Target, a heavy-metal chelation domain-containing protein from Thermodesulfobacteriota (possibly a single domain of it): MTRRTAEPDGMFGRLQARLDVRLAAAGHRDVGVRVETAPERWPGIACLGPVPARFVLRARVGEAEGFCVSPLAVRYEGPLGDLARRPAEVPAERARLLAAINAYLAWRRELVVAPRLCSVAGTAACAAQFAERYGPGGGPPCACLVGTHSCLYEALSTVRPLICLGERSALTDLPEAVGRCRTVLVGAGGLVQGVWDRVGPRLAPGTRVVAYGVGIAGAARLLGWEHHCPEA

Starting binder, a nanobody: QVQLVESGGGLVQAGGSLRLSCVVSGSSVSTNAVGWYRQAPGKQRELVAAILSDGIIGYVDSVKGRFTISKDNAKKTVYLQMNSLKPEDTADYFCNLDEEGPAFREVWGQGTQVTVSS

In silico complex, binder last:
Amino acid sequence: MTRRTAEPDGMFGRLQARLDVRLAAAGHRDVGVRVETAPERWPGIACLGPVPARFVLRARVGEAEGFCVSPLAVRYEGPLGDLARRPAEVPAERARLLAAINAYLAWRRELVVAPRLCSVAGTAACAAQFAERYGPGGGPPCACLVGTHSCLYEALSTVRPLICLGERSALTDLPEAVGRCRTVLVGAGGLVQGVWDRVGPRLAPGTRVVAYGVGIAGAARLLGWEHHCPEA
Amino acid sequence: QVQLVESGGGLVQAGGSLRLSCVVSGSSVSTNAVGWYRQAPGKQRELVAAILSDGIIGYVDSVKGRFTISKDNAKKTVYLQMNSLKPEDTADYFCNLDEEGPAFREVWGQGTQVTVSS
């Protein structure tokens, strides 16, 4: 595995290492993946709010597909092993890797939820299911959203205090704010934009972390994270 | 604090064997991903063998059938049995531990040199 580090690896270096071990174990380093931009008709994109232009990346391994939102259109066609060893230094490269991981694990039938564009992800119905599960009756009094998701924020904020951590969040008070949250919800955007590398190390012991949405599904599988992508 | 201490490196003739050990303190080998990586002079560090937390074991193709990774949870030790060594296996070998969980960290050992003479 190629690493460019005088520091401990970030989230994506560790994801790439775990992917590469799985590829090596299965003899799949040469398995092909194709990543390209999908149409912008993903229903959940409206919940991401007014941001720079967004693209939905579609990865394909055999007949299996995987998706992730990206700030830029990017392409790749080639071996999965090369993506596992190529540094993912910018958000678009990270999104490409996440989409590829999703497609590969779907191809392996290792995902609980099929990695499809979820018609209810980011909608009010999906957000309501999260609010029911993680609202006042379902968990600790404070929750933290890592990655921007306006529909989820709106649904949860009616039932509990929330802290929202995005790419541009002021992190001066981050250790204290994150330490008070006993539930952290993290989406693919939180990984892609590098927010997690600042949040994860500061979590209090025993904090519950739940990955949400389809873009993060494969990463959650590789990391052993709890993953929830409700179906309406 | 988590520390990894490698041992067992040295000089060996081609066709010979070595057993590397990596003793872990301050963490567990049973619930975390552990592995061996190597770096030859002027080359990038590469995977040799790893055991993921779910039990999946991966080897780089060039060592399959010759190297075996194992661990002893009670002794908190990761092993790499290297048989049928070739000059191409000459490198610094590093133990790696990648803790599970959201507030996890990755730790590397200082390395142990393996030199295979022809």

The site centered on a helical stretch of the target, where Arg14, Arg18 and Arg22 lay near the hydrophobic Val21, and extended to Trp196 and Val209. The binder's CDR2 covered Val21 and Arg22, while its CDR3 reached the others. Numbering runs sequentially along each chain and follows no antibody scheme. All structures and binding outcomes here were computed, and nothing was measured.

The first variant changed binder isoleucine 57 to tyrosine and aspartate 98 to glutamine. Ile57, in CDR2, had only grazed target Ala25, whereas Asp98, in CDR3, had formed salt bridges with target Arg14 and Arg18. Predicted affinity fell sharply, and the starting design remained the running best. No reliable pose emerged. Removing a negative charge between two arginines was a plausible cause, although the effects of the replacements could not be separated.

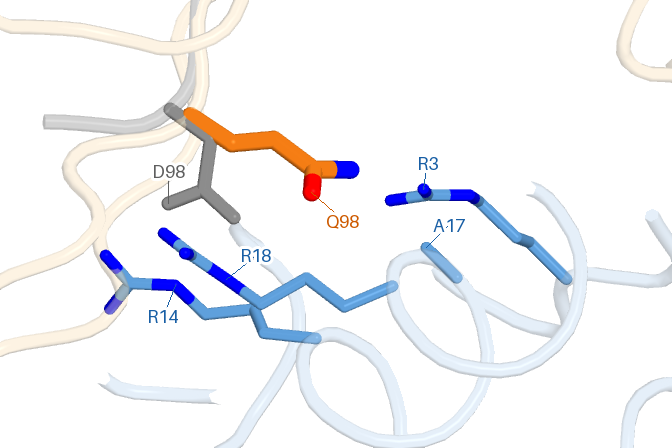
Aspartate 98 to glutamine, overlaid on the earlier pose, with the old side chain gray, the new one orange, and target Arg3, Arg14, Ala17 and Arg18 blue. Only one of the repeated predictions is pictured each time, with dashes for its possible hydrogen bonds; some don't hold up in repeat predictions, and the text doesn't count them.

In CDR3, the next replacement was glutamate 106 to phenylalanine. Glu106 had rested against target Asp9 and Arg14, bringing its negative charge close to that of Asp9. The modelled interface improved, and this variant became the running best. Phe106 lay against target Arg14 and Ala17, while binder Asp54 lost a salt bridge to target Arg221. Relief of charge repulsion and the ring's broad packing surface probably outweighed that loss.

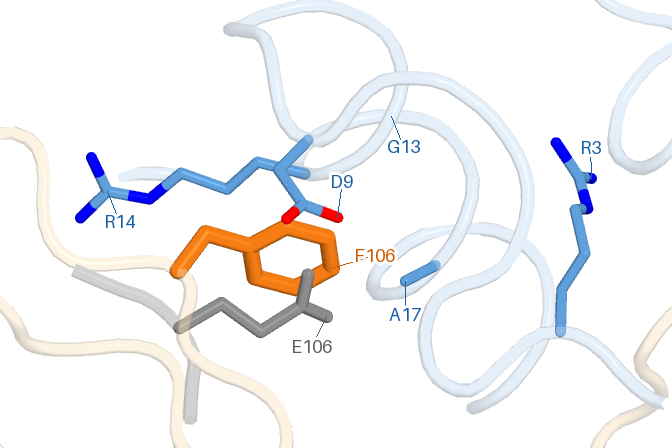
Glutamate 106 to phenylalanine, beside target Asp9, Arg14 and Ala17.

Nearby came binder phenylalanine 104 to threonine. In the running best, this ring had leaned on target Trp196. The replacement was predicted to stabilize the complex and was carried forward. Thr104 hydrogen-bonded to target Arg14 through both side chain and backbone, while binder Pro102 gained contact with target Trp225, and binder Ala103 with target Leu203. A small polar residue seemed to suit the arginine and let the loop settle against the hydrophobic patch.

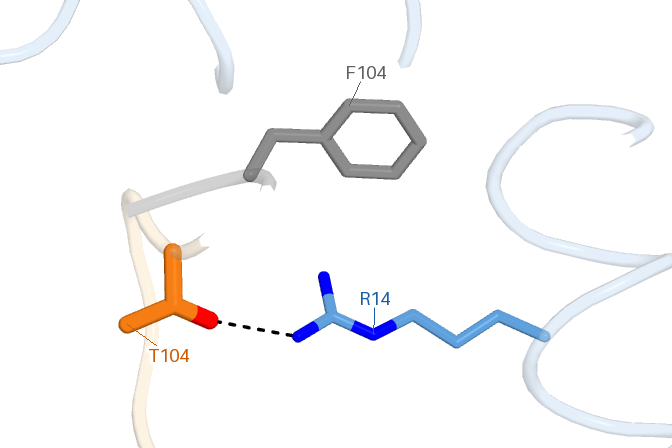
Phenylalanine 104 to threonine near target Arg14, with the old binder overlaid on the new pose.

In CDR2, a variant changed alanine 50 to tyrosine, where the methyl group had touched target Val21. The modelled interface deteriorated severely, so Ala50 stayed. Tyr50 still touched Val21, and contacts appeared between binder Asp98's backbone and target Arg18, and between binder Trp108 and target Glu7. These gains did not explain the result, though the ring may have been too bulky.

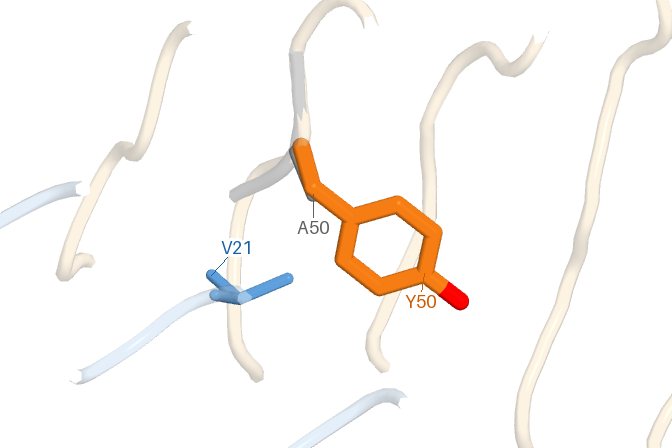
Alanine 50 to tyrosine, beside target Val21.

Two binder replacements were then combined: isoleucine 57 to valine and, in CDR3, arginine 105 to glutamine. The old residues had made only glancing contact with target Ala25 and Arg14, respectively. Predicted affinity was essentially unchanged, and neither replacement was kept. Val57 still brushed Ala25, Gln105 had no consistent partner, and binder Pro102 gained contact with target Trp196 and Leu203. Both positions appeared peripheral enough to accept these changes.

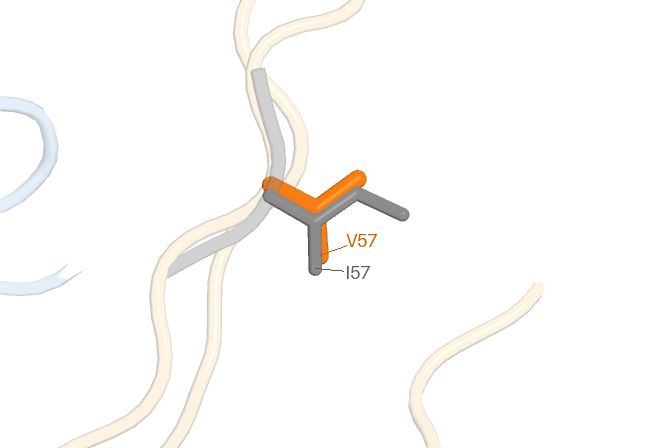
Isoleucine 57 to valine, with no target residue close enough to draw.

Changing glutamate 100 to glutamine neutralized a CDR3 side chain that had formed a salt bridge with target Arg18. The modelled interface held about level, leaving the running best in place. Gln100 hydrogen-bonded to the same arginine, and binder Pro102 lost contact with target Trp225. A neutral polar partner for Arg18 apparently sufficed here.

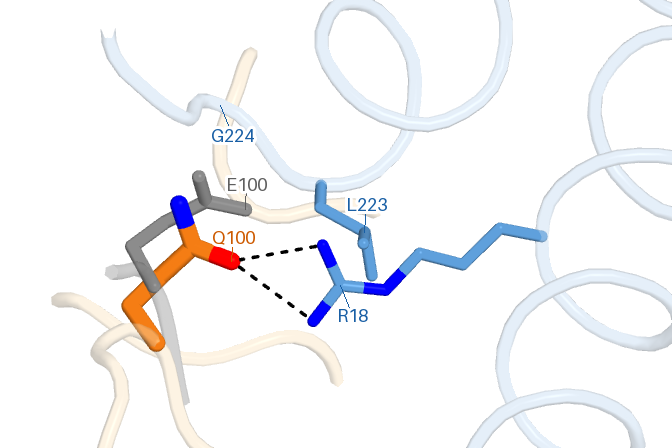
Glutamate 100 to glutamine, near target Arg18, Leu223 and Gly224.

Another variant changed binder aspartate 98 to serine. Asp98 had paired its charge with both target Arg14 and Arg18. This replacement was expected to reduce affinity and was dropped. Ser98 offered only a hydrogen bond to Arg18, and binder Glu99, Pro102 and Ala103 lost contacts with target Arg14, Trp225 and Leu203, respectively. The carboxylate probably anchored the surrounding loop by holding both arginines.

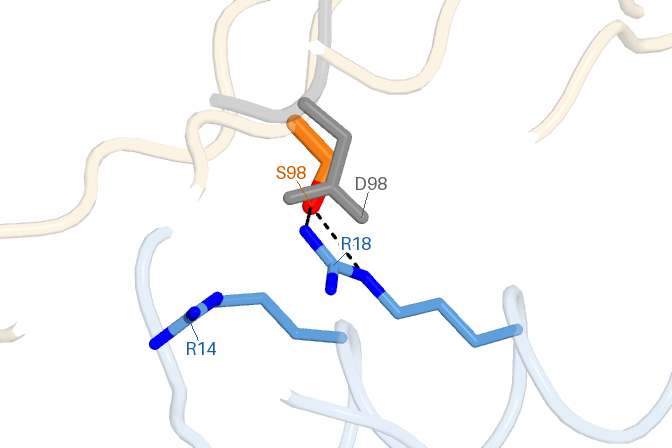
Aspartate 98 to serine, with target Arg14 and Arg18.

Valine 29 to isoleucine, in CDR1, was paired with glycine 55 to asparagine, in CDR2. Neither old residue had consistently touched the target. Predicted affinity rose, and both replacements entered the running best. The new residues also lacked lasting target contacts. Elsewhere, binder Leu52 reached target Arg18, and target Arg29 gained a hydrogen bond with the backbone of binder Tyr59 and a salt bridge with binder Asp61. Binder Leu47 parted from target Val21. The benefit seemed indirect, perhaps through loop shape, and could not be assigned to either replacement alone.

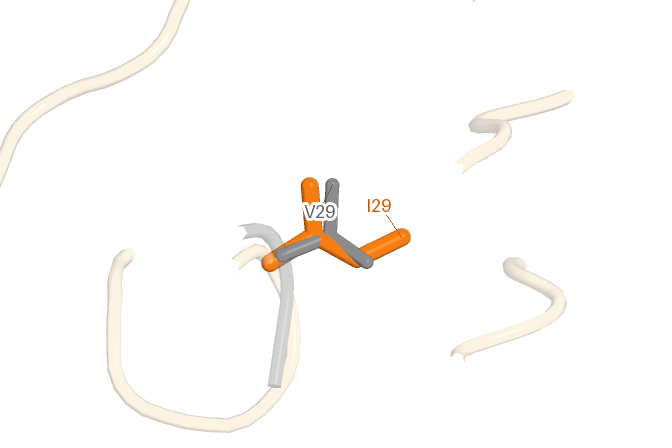
Valine 29 to isoleucine, with no target residue within drawing range.

Back in CDR3, a variant changed glutamate 100 to proline. Glu100 had still held its salt bridge with target Arg18. Predicted affinity fell steeply, and the glutamate stayed. Pro100 found no regular partner, the pose moved, and the newly gained contacts with target Arg18 and Arg29 vanished. Since glutamine had been tolerated, the likely cause was lost hydrogen bonding or a constrained backbone, more than lost charge.

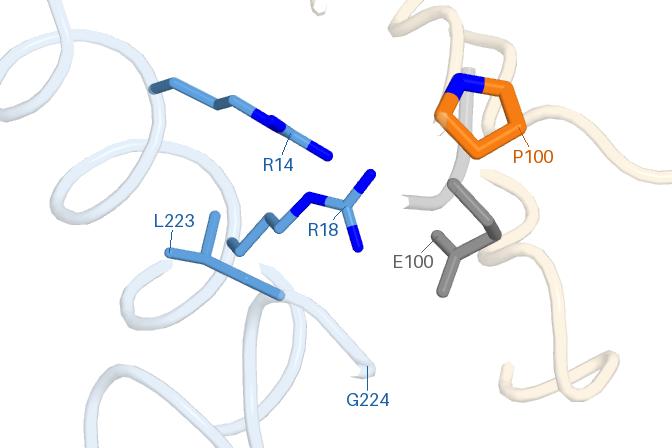
Glutamate 100 to proline, near target Arg14, Arg18, Leu223 and Gly224.

Next came binder isoleucine 57 to arginine, at a position that had skimmed target Val21 and Ala25. It was predicted to destabilize the complex, and Ile57 was retained. Arg57 only grazed Ala25. Binder Leu47 returned to target Val21, but the links to target Arg29 disappeared, as did the contact between binder Leu52 and target Arg18. An added positive charge may have been unwelcome near this arginine-rich surface.

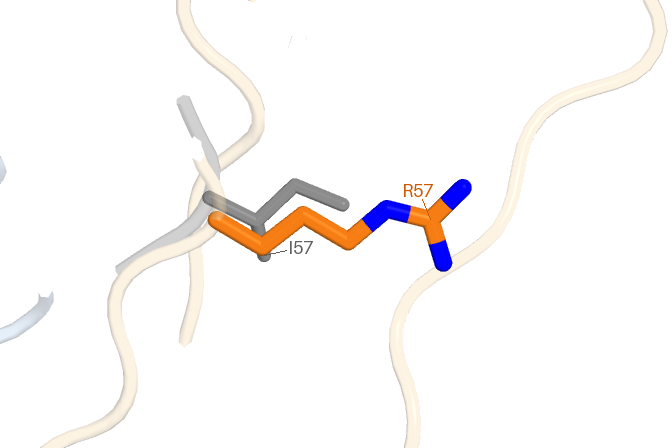
Isoleucine 57 to arginine, with no target residue near enough to show.

Binder arginine 105 to asparagine altered a side chain that had lightly touched target Arg14. The modelled interface deteriorated, and the running best stood. Asn105 kept that faint contact, but binder Leu52 left target Arg18 and both links to target Arg29 broke. Local contacts did not explain the outcome, particularly as the earlier variant carrying glutamine here had held level.

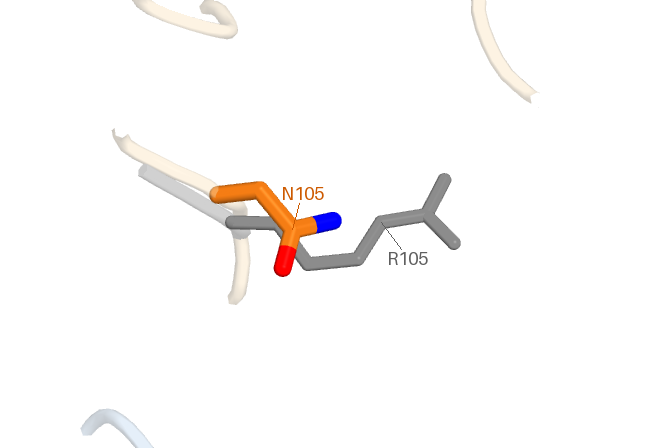
Arginine 105 to asparagine, with no target residue in drawing range.

In CDR2, the next replacement was leucine 52 to tyrosine. Leu52 had nestled against target Arg18, Val21 and Arg22. The change was expected to reduce affinity greatly and was discarded. No dependable pose was obtained. A space that suited a branched aliphatic side chain probably could not accommodate the longer, rigid ring.

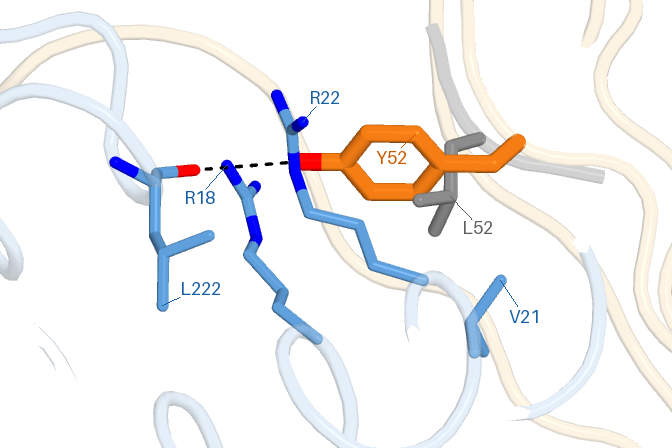
Leucine 52 to tyrosine, with target Arg18, Val21, Arg22 and Leu222.

A further variant changed binder phenylalanine 106 to glutamine. By then, the ring lay against target Pro8, Asp9 and Arg14. The replacement was predicted to destabilize the complex markedly, so Phe106 remained. Gln106 made only a hydrogen bond to the Pro8 backbone, and the binder shifted, losing its links to target Arg29. One polar bond apparently could not substitute for the ring's packing.

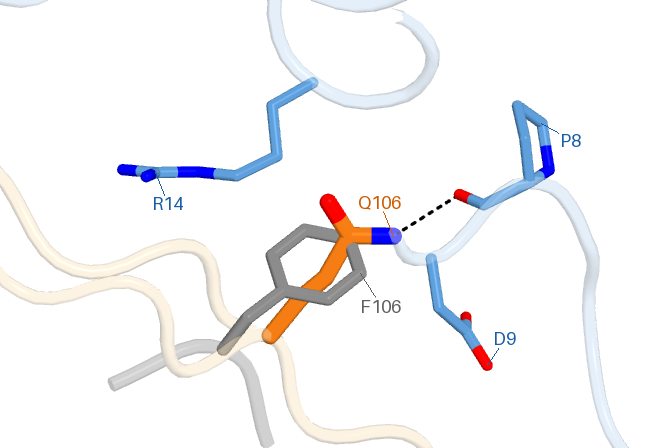
Phenylalanine 106 to glutamine, beside target Pro8, Asp9 and Arg14.

Glycine 58 to tryptophan followed in CDR2, where the glycine had just brushed target Val21, Ala24 and Ala25. Predicted affinity fell by a wide margin, and Gly58 was kept. The variant could not be placed reliably on the target. There was probably too little room for an indole so near the helix.

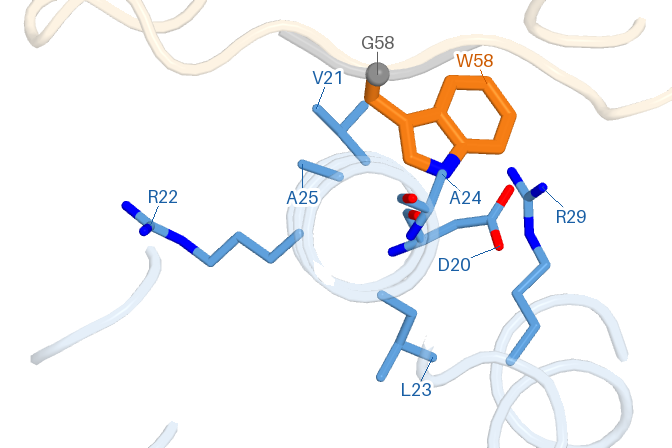
Glycine 58 to tryptophan, overlaid on the earlier pose, near target Val21, Ala24, Ala25 and Arg29.

The overall best design carried valine 29 to isoleucine, glycine 55 to asparagine, phenylalanine 104 to threonine and glutamate 106 to phenylalanine. Its interface was modelled with confidence, and its predicted affinity was far above that of the start.

Final binder: QVQLVESGGGLVQAGGSLRLSCVVSGSSISTNAVGWYRQAPGKQRELVAAILSDNIIGYVDSVKGRFTISKDNAKKTVYLQMNSLKPEDTADYFCNLDEEGPATRFVWGQGTQVTVSS

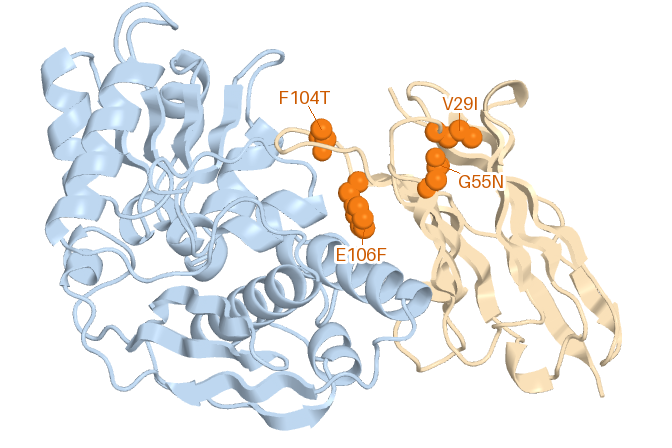
The whole final complex, with the target pale blue, the binder pale orange, and side chains that differ from the start as orange spheres.

Taken together, the predictions favored a binder that met the target's arginines with acidic or polar partners. Binder Asp98 bridged target Arg14 and Arg18, binder Thr104 hydrogen-bonded to Arg14, and either glutamate or glutamine at binder position 100 served Arg18. Binder Asp54 and Asp61 paired with target Arg22 and Arg29, although neither was varied. Packing came from an aromatic ring at binder position 106, leucine at 52, and binder Pro102 and Ala103 on the target patch of Trp196, Leu203, Val209 and Trp225. The predictions disfavored bulky aromatics at binder positions 50, 52 and 58 around target Val21, as well as arginine at 57, loss of the carboxylate at 98, proline at 100, asparagine at 105, and glutamate or glutamine at 106.